# Fitting a nanobody to a charged, helical site on a peptidase

Arginine and lysine are awkward to bind: each ends in a positive charge but reaches it through a greasy stalk. This site on a peptidase from Gammaproteobacteria mixes such residues with small nonpolar ones along helices, beside a patch of strands. A binder has to cover the nonpolar surface without stranding the charges.

Target sequence: MTYCLAACVDDGLVFVSDSRTNAGIDQLGVNSKMHAFTDLPGRFFTLLSAGNLATTQAVVARLRRDIRENAKTSLATLDRIRDAADYVGTINRKIVEKYGIESAEEEFVPSADFVFGGQIGTHPHALFHIYAQGNHISSTSMVPFLQIGEQKYGRPILDRIVQMRSSLETAALCGLVSMDSTMRSNASVGPPIELMMYRASSTAPPIHIVYGEDHPYLRTIRESWAVNIRRAFDELPPISLPEGSVHLVDS

Starting nanobody (VHH) sequence: QVQLVESGGGLVQAGGSLRLSCAASGSSFSIEEVGWYRQAPGKQRELVATIVLDIFTDYADSVKGRFTISRDNAKNTVYLQMNSLKPEDTAVYYCRHTEYLVRGEKSYWGQGTQVTVSS

A model of the two together, with the target as the first chain:
Amino acid sequence: MTYCLAACVDDGLVFVSDSRTNAGIDQLGVNSKMHAFTDLPGRFFTLLSAGNLATTQAVVARLRRDIRENAKTSLATLDRIRDAADYVGTINRKIVEKYGIESAEEEFVPSADFVFGGQIGTHPHALFHIYAQGNHISSTSMVPFLQIGEQKYGRPILDRIVQMRSSLETAALCGLVSMDSTMRSNASVGPPIELMMYRASSTAPPIHIVYGEDHPYLRTIRESWAVNIRRAFDELPPISLPEGSVHLVDS
Amino acid sequence: QVQLVESGGGLVQAGGSLRLSCAASGSSFSIEEVGWYRQAPGKQRELVATIVLDIFTDYADSVKGRFTISRDNAKNTVYLQMNSLKPEDTAVYYCRHTEYLVRGEKSYWGQGTQVTVSS
Repeated sequence: MTYCLAACVDDGLVFVSDSRTNAGIDQLGVNSKMHAFTDLPGRFFTLLSAGNLATTQAVVARLRRDIRENAKTSLATLDRIRDAADYVGTINRKIVEKYGIESAEEEFVPSADFVFGGQIGTHPHALFHIYAQGNHISSTSMVPFLQIGEQKYGRPILDRIVQMRSSLETAALCGLVSMDSTMRSNASVGPPIELMMYRASSTAPPIHIVYGEDHPYLRTIRESWAVNIRRAFDELPPISLPEGSVHLVDS
Repeated sequence: QVQLVESGGGLVQAGGSLRLSCAASGSSFSIEEVGWYRQAPGKQRELVATIVLDIFTDYADSVKGRFTISRDNAKNTVYLQMNSLKPEDTAVYYCRHTEYLVRGEKSYWGQGTQVTVSS
């Protein structure tokens, strides 16, 4: 199982991913789900992956090979971020189609989806969810984040905290709390946890941090969140009960 | 460490066939891209064919329909079947193993094997 999220705020982009994979029934492994393209002058991209591992690896290999071999169309040559999302989607669709034809006896769905984001030159930074069929949707000002994989345990935290005007640091911290909440509820999501922070239109390199198993900082966040959530709950008004209408028995 | 050894090159008449092999030691091919490149005298090295895992193949336009890349994971070996060879296919052929990282890649090259196609 996978959980990846990204946020698109005014100041830039944040990407958070887990590294746990299923290689079959009841098998757990470690594989990075974050793929960054940071060596392209005037360009930044990061791709988060979910779904069939062979499909996602093939998509990433093609994206990197097109850059390396100076293909006419690549992340190095496209002029607009939406066209880059279209290109990634086209590759994903074609690989899913080819894999499905050549792997008829496989027990798993060969599909994959991605969160793809970046910035080209002076154009606005953006974030897209790319589907197995190759289509995509973008983040919005009202919902400035996207998720793939196990979304339901991490969504409420993002909904409450992340806004377009949030600092990059606030979005990053919220992403880590969202990841922690998901790991607490789903054992198939786990470390290493990767964080990428890209400040829009900055010449500074993006920040990439890998948090291993039982990392002290993540432990501090987890412990602080647990204490503060309990305290917030304890400070709620007591449950309001109708007078004379409650007949609770030991059941 | 990955070590790559190419074999199967030689001299062949135009229209003939050769099968190149790239044997790897020290790692599994299960997650990597393997490519065949060629370099003719006085020219830049060019990509000929790639395979990712054992099913996602791609070819340069100049060799489509004539060359086939394949992989035998049990032997850690990748093959290039070259049919209908032309004098323009004369080159040193190299295999390349690429491991992709979160940022960037590691590549390993073989020593090369000469293919000469006589007219």

Nothing was measured in a laboratory: the structures were computed, and each effect was judged from the predicted interface. Numbering runs sequentially along each chain and follows no antibody scheme.

At the start, the nanobody's CDR2 lay against the target's helices, while CDR3 reached to the strands around target A36. The binder's E33, D58 and E105 formed salt bridges with target arginines. Each design was made from the running best and compared with it.

## S to D at position 30

Replacing S with D at position 30, in CDR1, made the modelled interaction much weaker. The serine had no steady contact with the target, and the new design had no reliable binding pose, so contacts do not explain the loss. The replacement was dropped.

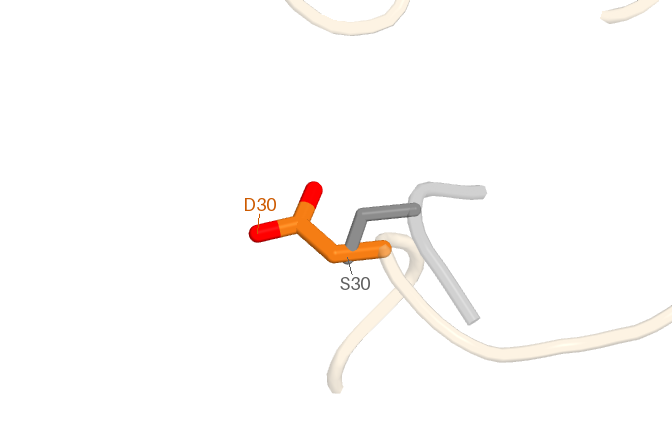
S to D at position 30, with the old side chain gray and the new one orange; target residues, blue in these close-ups, are too distant to appear here. Throughout, dashed lines are the polar contacts of just the one model drawn; a bond that most other predictions lack is treated as absent in the text.

## F to I at position 56 and T to S at position 98

Predicted affinity was far lower with F to I at position 56 and T to S at position 98. In CDR2, F56 had rested on target A54, A58, I95 and Y99, whereas T98 in CDR3 only grazed target R68. The smaller, branched isoleucine may have covered that patch poorly, but no dependable pose emerged and the two effects could not be separated. Neither replacement was kept.

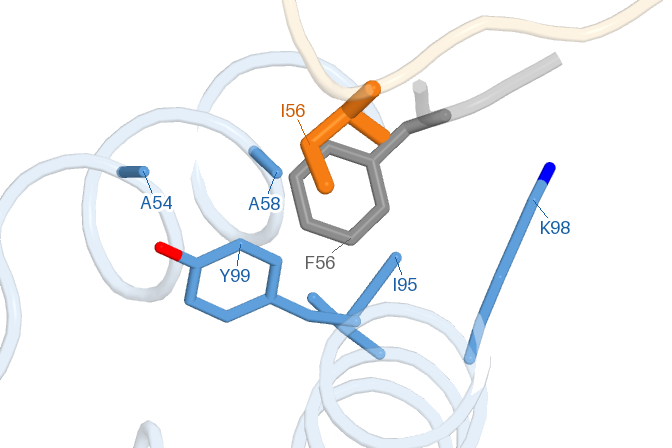
F to I at position 56, with target A54, A58, I95, K98 and Y99.

## I to V at position 55 and Y to D at position 100

Together, I to V at position 55 and Y to D at position 100 were computed to be highly unfavorable. I55 in CDR2 had leaned on target Y99. Y100 in CDR3 had lain against target A61 and R64 and hydrogen-bonded to R68. Both new side chains were shorter and may have fallen short of these partners, though the pose was too uncertain to tell. The starting design remained the running best.

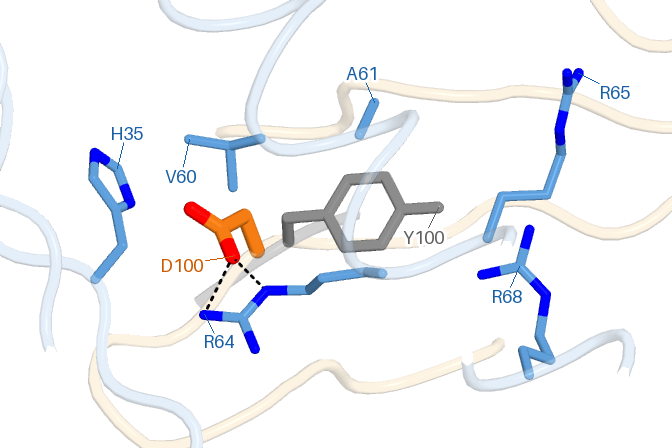
Y to D at position 100, with target H35, V60, A61, R64, R65 and R68.

## T to Y at position 50

The modelled interaction weakened sharply with T to Y at position 50. This CDR2 threonine had both touched target R65 and hydrogen-bonded to it. A large ring probably did not fit the same space, and no convincing pose was found. T50 stayed.

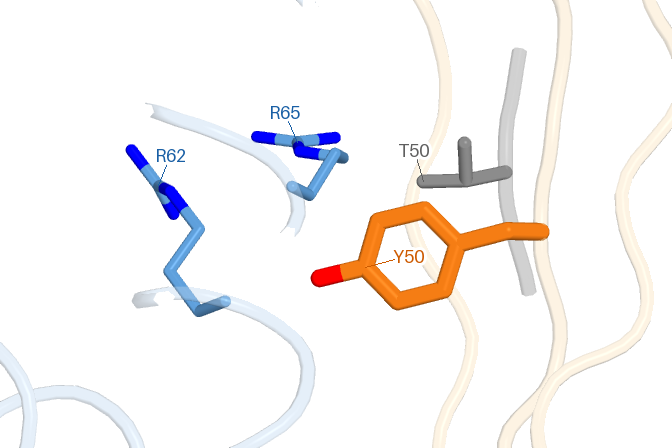
T to Y at position 50, with target R62 and R65.

## V to T at position 102

V to T at position 102, in CDR3, was expected to enhance affinity. The valine had nestled against target M34 and H208, with its backbone hydrogen-bonded to A36 and R64. Threonine kept all of this and added hydrogen bonds to target S32 and E194. It has nearly the shape of valine, with a hydroxyl in place of a methyl, so it apparently satisfied polar neighbors without disturbing the fit. This design became the running best.

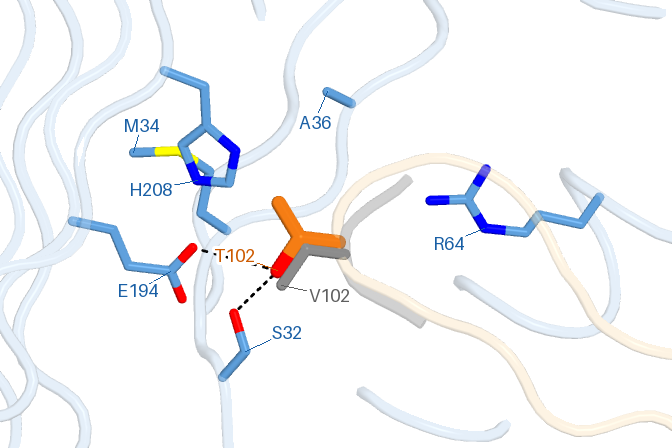
V to T at position 102, with target S32, M34, A36, R64, E194 and H208.

## G to I at position 104

With G to I at position 104, predicted affinity fell steeply. The CDR3 glycine had only brushed target A36 and R64, and the new design could not be placed with confidence. A side chain branching so close to the backbone may have strained the loop. The glycine was retained.

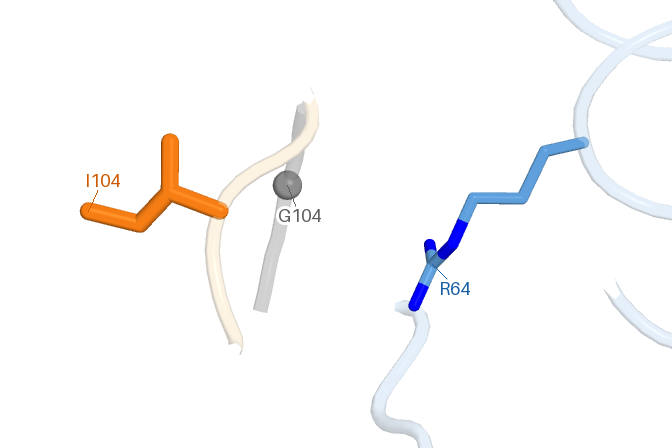
G to I at position 104, with target R64.

## T to E at position 98

Changing T to E at position 98 was expected to reduce affinity greatly. The threonine lay just within reach of target R68, but a nearby positive charge did not make glutamate suitable, and no trustworthy pose resulted. Both designs that altered T98 fared badly, hinting that it helped to shape CDR3. It was left in place.

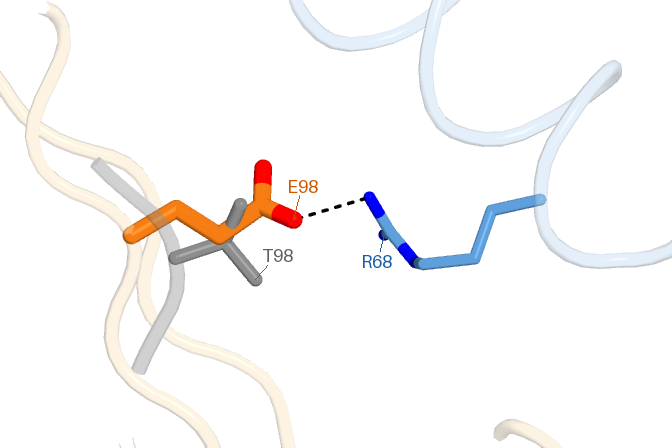
T to E at position 98, with target R68.

## I to N at position 55

I to N at position 55 left predicted affinity about the same. Isoleucine had packed against target Y99, while asparagine only skimmed Y99 and E102. That nonpolar contact therefore seemed to contribute little. The running best kept I55.

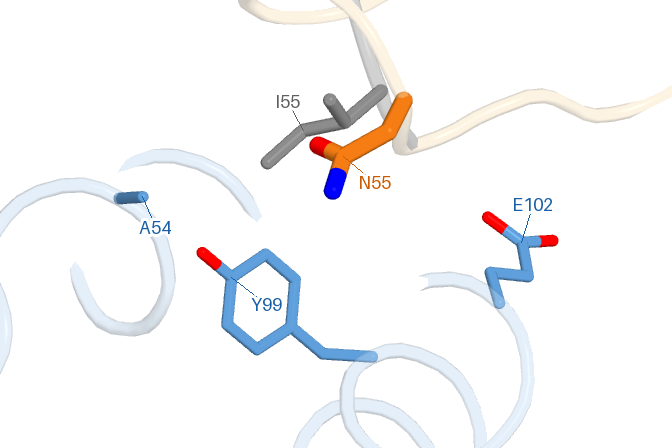
I to N at position 55, with target A54, Y99 and E102.

## R to L at position 103

The modelled interaction grew stronger with R to L at position 103, in CDR3. In the running best, the arginine had touched target M196 and H208 and hydrogen-bonded to H208. Leucine kept only the packing against H208, so the contacts alone do not explain the gain. Removing a positive charge near an arginine-rich site may have helped. L103 joined T102 in the running best.

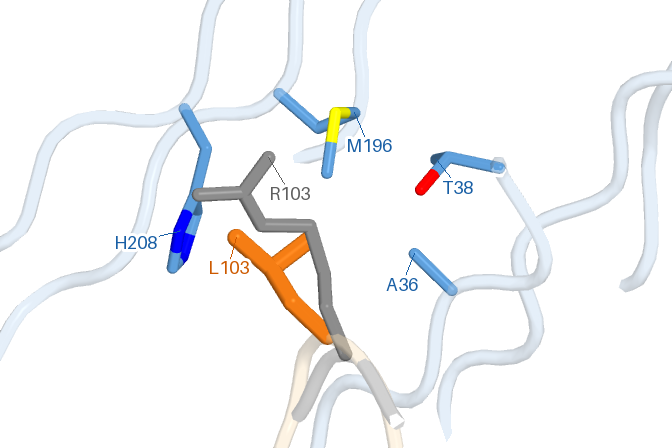
R to L at position 103, with target A36, T38, M196 and H208.

## V to T at position 52

V to T at position 52, in CDR2, was computed to be unfavorable. Valine had sat against target A61, but threonine made only glancing contact with A58, A61 and R65. The same swap had helped at position 102, where the hydroxyl found partners. Here it faced alanine methyl groups and gained no hydrogen bond to the target, which probably explains the difference. V52 was kept.

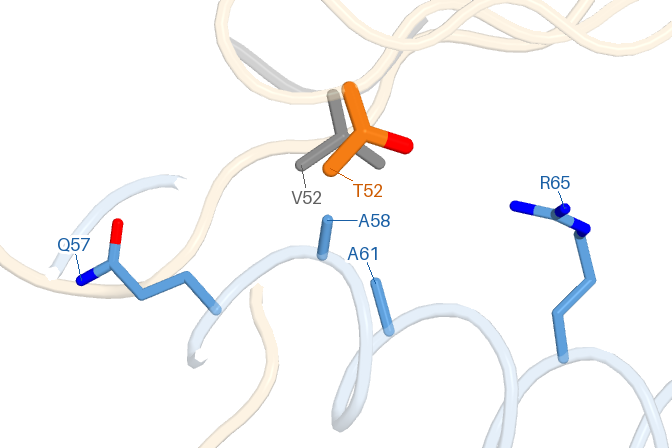
V to T at position 52, with target Q57, A58, A61 and R65.

## Y to W at position 100

Predicted affinity was much lower after Y to W at position 100. Tryptophan still lay on target A61 and R64 and reached Q57 and V60 too, but lost the tyrosine's hydrogen bond to R68. Elsewhere, binder V52 and L53 gained contact with target Q57, and framework Y37 traded packing on target E69 for a hydrogen bond to R68. Target R65 lost both its salt bridge with binder E33 and its packing with T50. The larger ring seemed to shift the binder at the expense of R65, and the replacement was discarded.

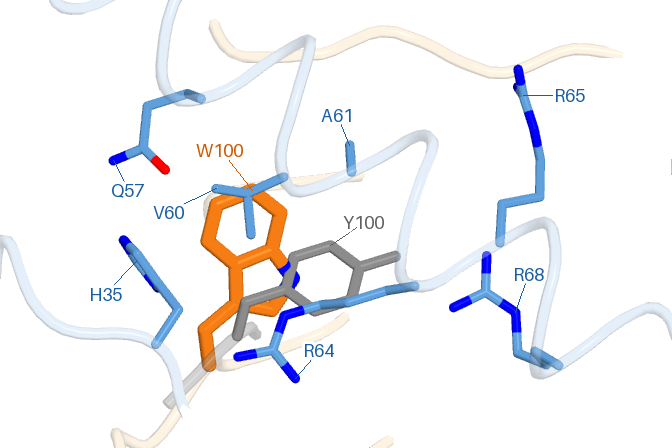
Y to W at position 100, with target H35, Q57, V60, A61, R64, R65 and R68.

## L to A at position 53 and F to D at position 56

Two CDR2 replacements, L to A at position 53 and F to D at position 56, together strengthened the modelled interaction. Alanine touched target A54 as leucine had. Aspartate gave up the ring's contacts with target A54, A58 and Y99, kept I95, and formed salt bridges with R62 and K98. Binder Y100 also gained contact with target V60, while binder D58 lost its salt bridge to R65 and Y37 its packing on E69.

Pairing with two positive charges plausibly repaid the lost nonpolar cover, which isoleucine at 56 could not have done. Neither replacement was tested alone, however, and both were carried forward.

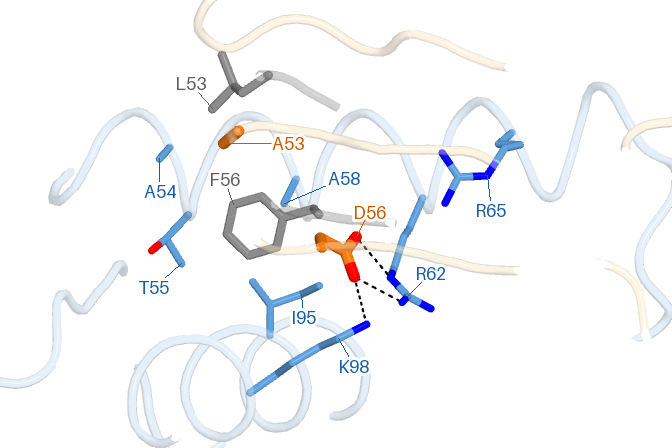
F to D at position 56 and L to A at position 53, with target A54, T55, A58, R62, R65, I95 and K98.

## R to V at position 96 and G to Y at position 104

Combining R to V at position 96 with G to Y at position 104, both in CDR3, made no clear difference to predicted affinity. Valine removed a like-charge encounter with target R68, along with the packing against it. Tyrosine, like glycine, scarcely met target R64. Binder E105 gained contact with R68, and L101 lost its backbone hydrogen bond to R64. Gains and losses may have cancelled, and position 104 evidently could hold a large side chain in this setting. The running best was unchanged.

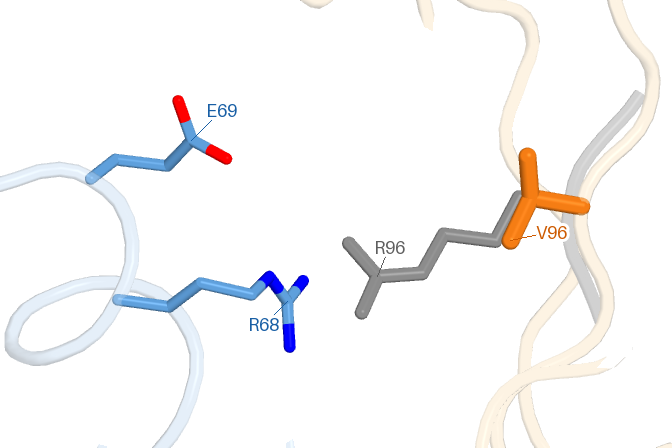
R to V at position 96, with target R68 and E69.

## Y to E at position 100 and S to G at position 107

Predicted affinity was higher with Y to E at position 100 and S to G at position 107, both in CDR3. Glutamate gave up the tyrosine's contacts with target A61 and R68, but formed a salt bridge with R64, hydrogen-bonded to H35, and packed against H35 and V60. Position 107 had no steady target contact before or after. Binder E105 also came to rest on R64, while L101 lost contact with target G29 and T102 lost its backbone hydrogen bond to R64.

Glutamate may have had the reach that aspartate lacked, without the bulk of tryptophan. That remains an inference, since each acid came with another replacement. Both of this design's replacements were kept.

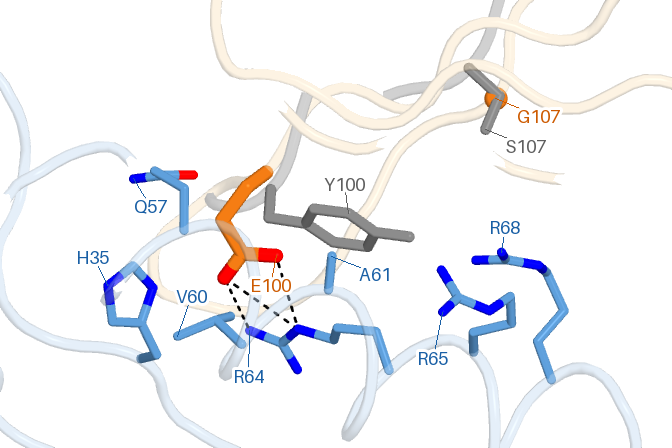
Y to E at position 100 and S to G at position 107, with target H35, Q57, V60, A61, R64, R65 and R68.

## The resulting nanobody

The best design overall carried A53, D56, E100, T102, L103 and G107. Its interface was predicted with confidence, and its modelled interaction was far stronger than at the start.

Final sequence: QVQLVESGGGLVQAGGSLRLSCAASGSSFSIEEVGWYRQAPGKQRELVATIVADIDTDYADSVKGRFTISRDNAKNTVYLQMNSLKPEDTAVYYCRHTEELTLGEKGYWGQGTQVTVSS

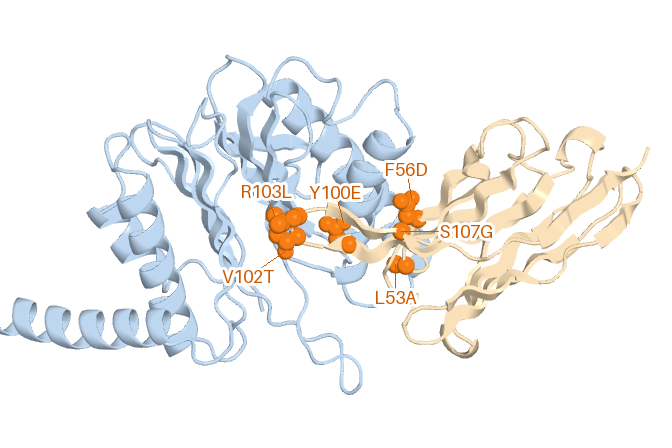
The whole final complex, with the target pale blue, the binder pale orange and the side chains that differ from the start as orange spheres.

## What this target wants from a binder

The predictions favor acids placed to meet the target's positive charges: binder E33 against R65 and R68, D56 against R62 and K98, E100 against R64, and E105 against R68. At the strands, they favor threonine at 102, which packs on target M34 and H208 while hydrogen-bonding to S32 and E194, and leucine over arginine at 103. Along the helix, they favor a compact residue at 50 beside target R65 and a nonpolar one at 52 over A58 and A61. Position 55 tolerated a polar side chain.

They disfavor extra bulk at 50 and 100, a hydroxyl at 52, and isoleucine at 104. Negative charge alone was not enough, as acids at 30 and 98 were computed to be very costly. The designs that advanced with a new polar group all gave it a specific partner on the target.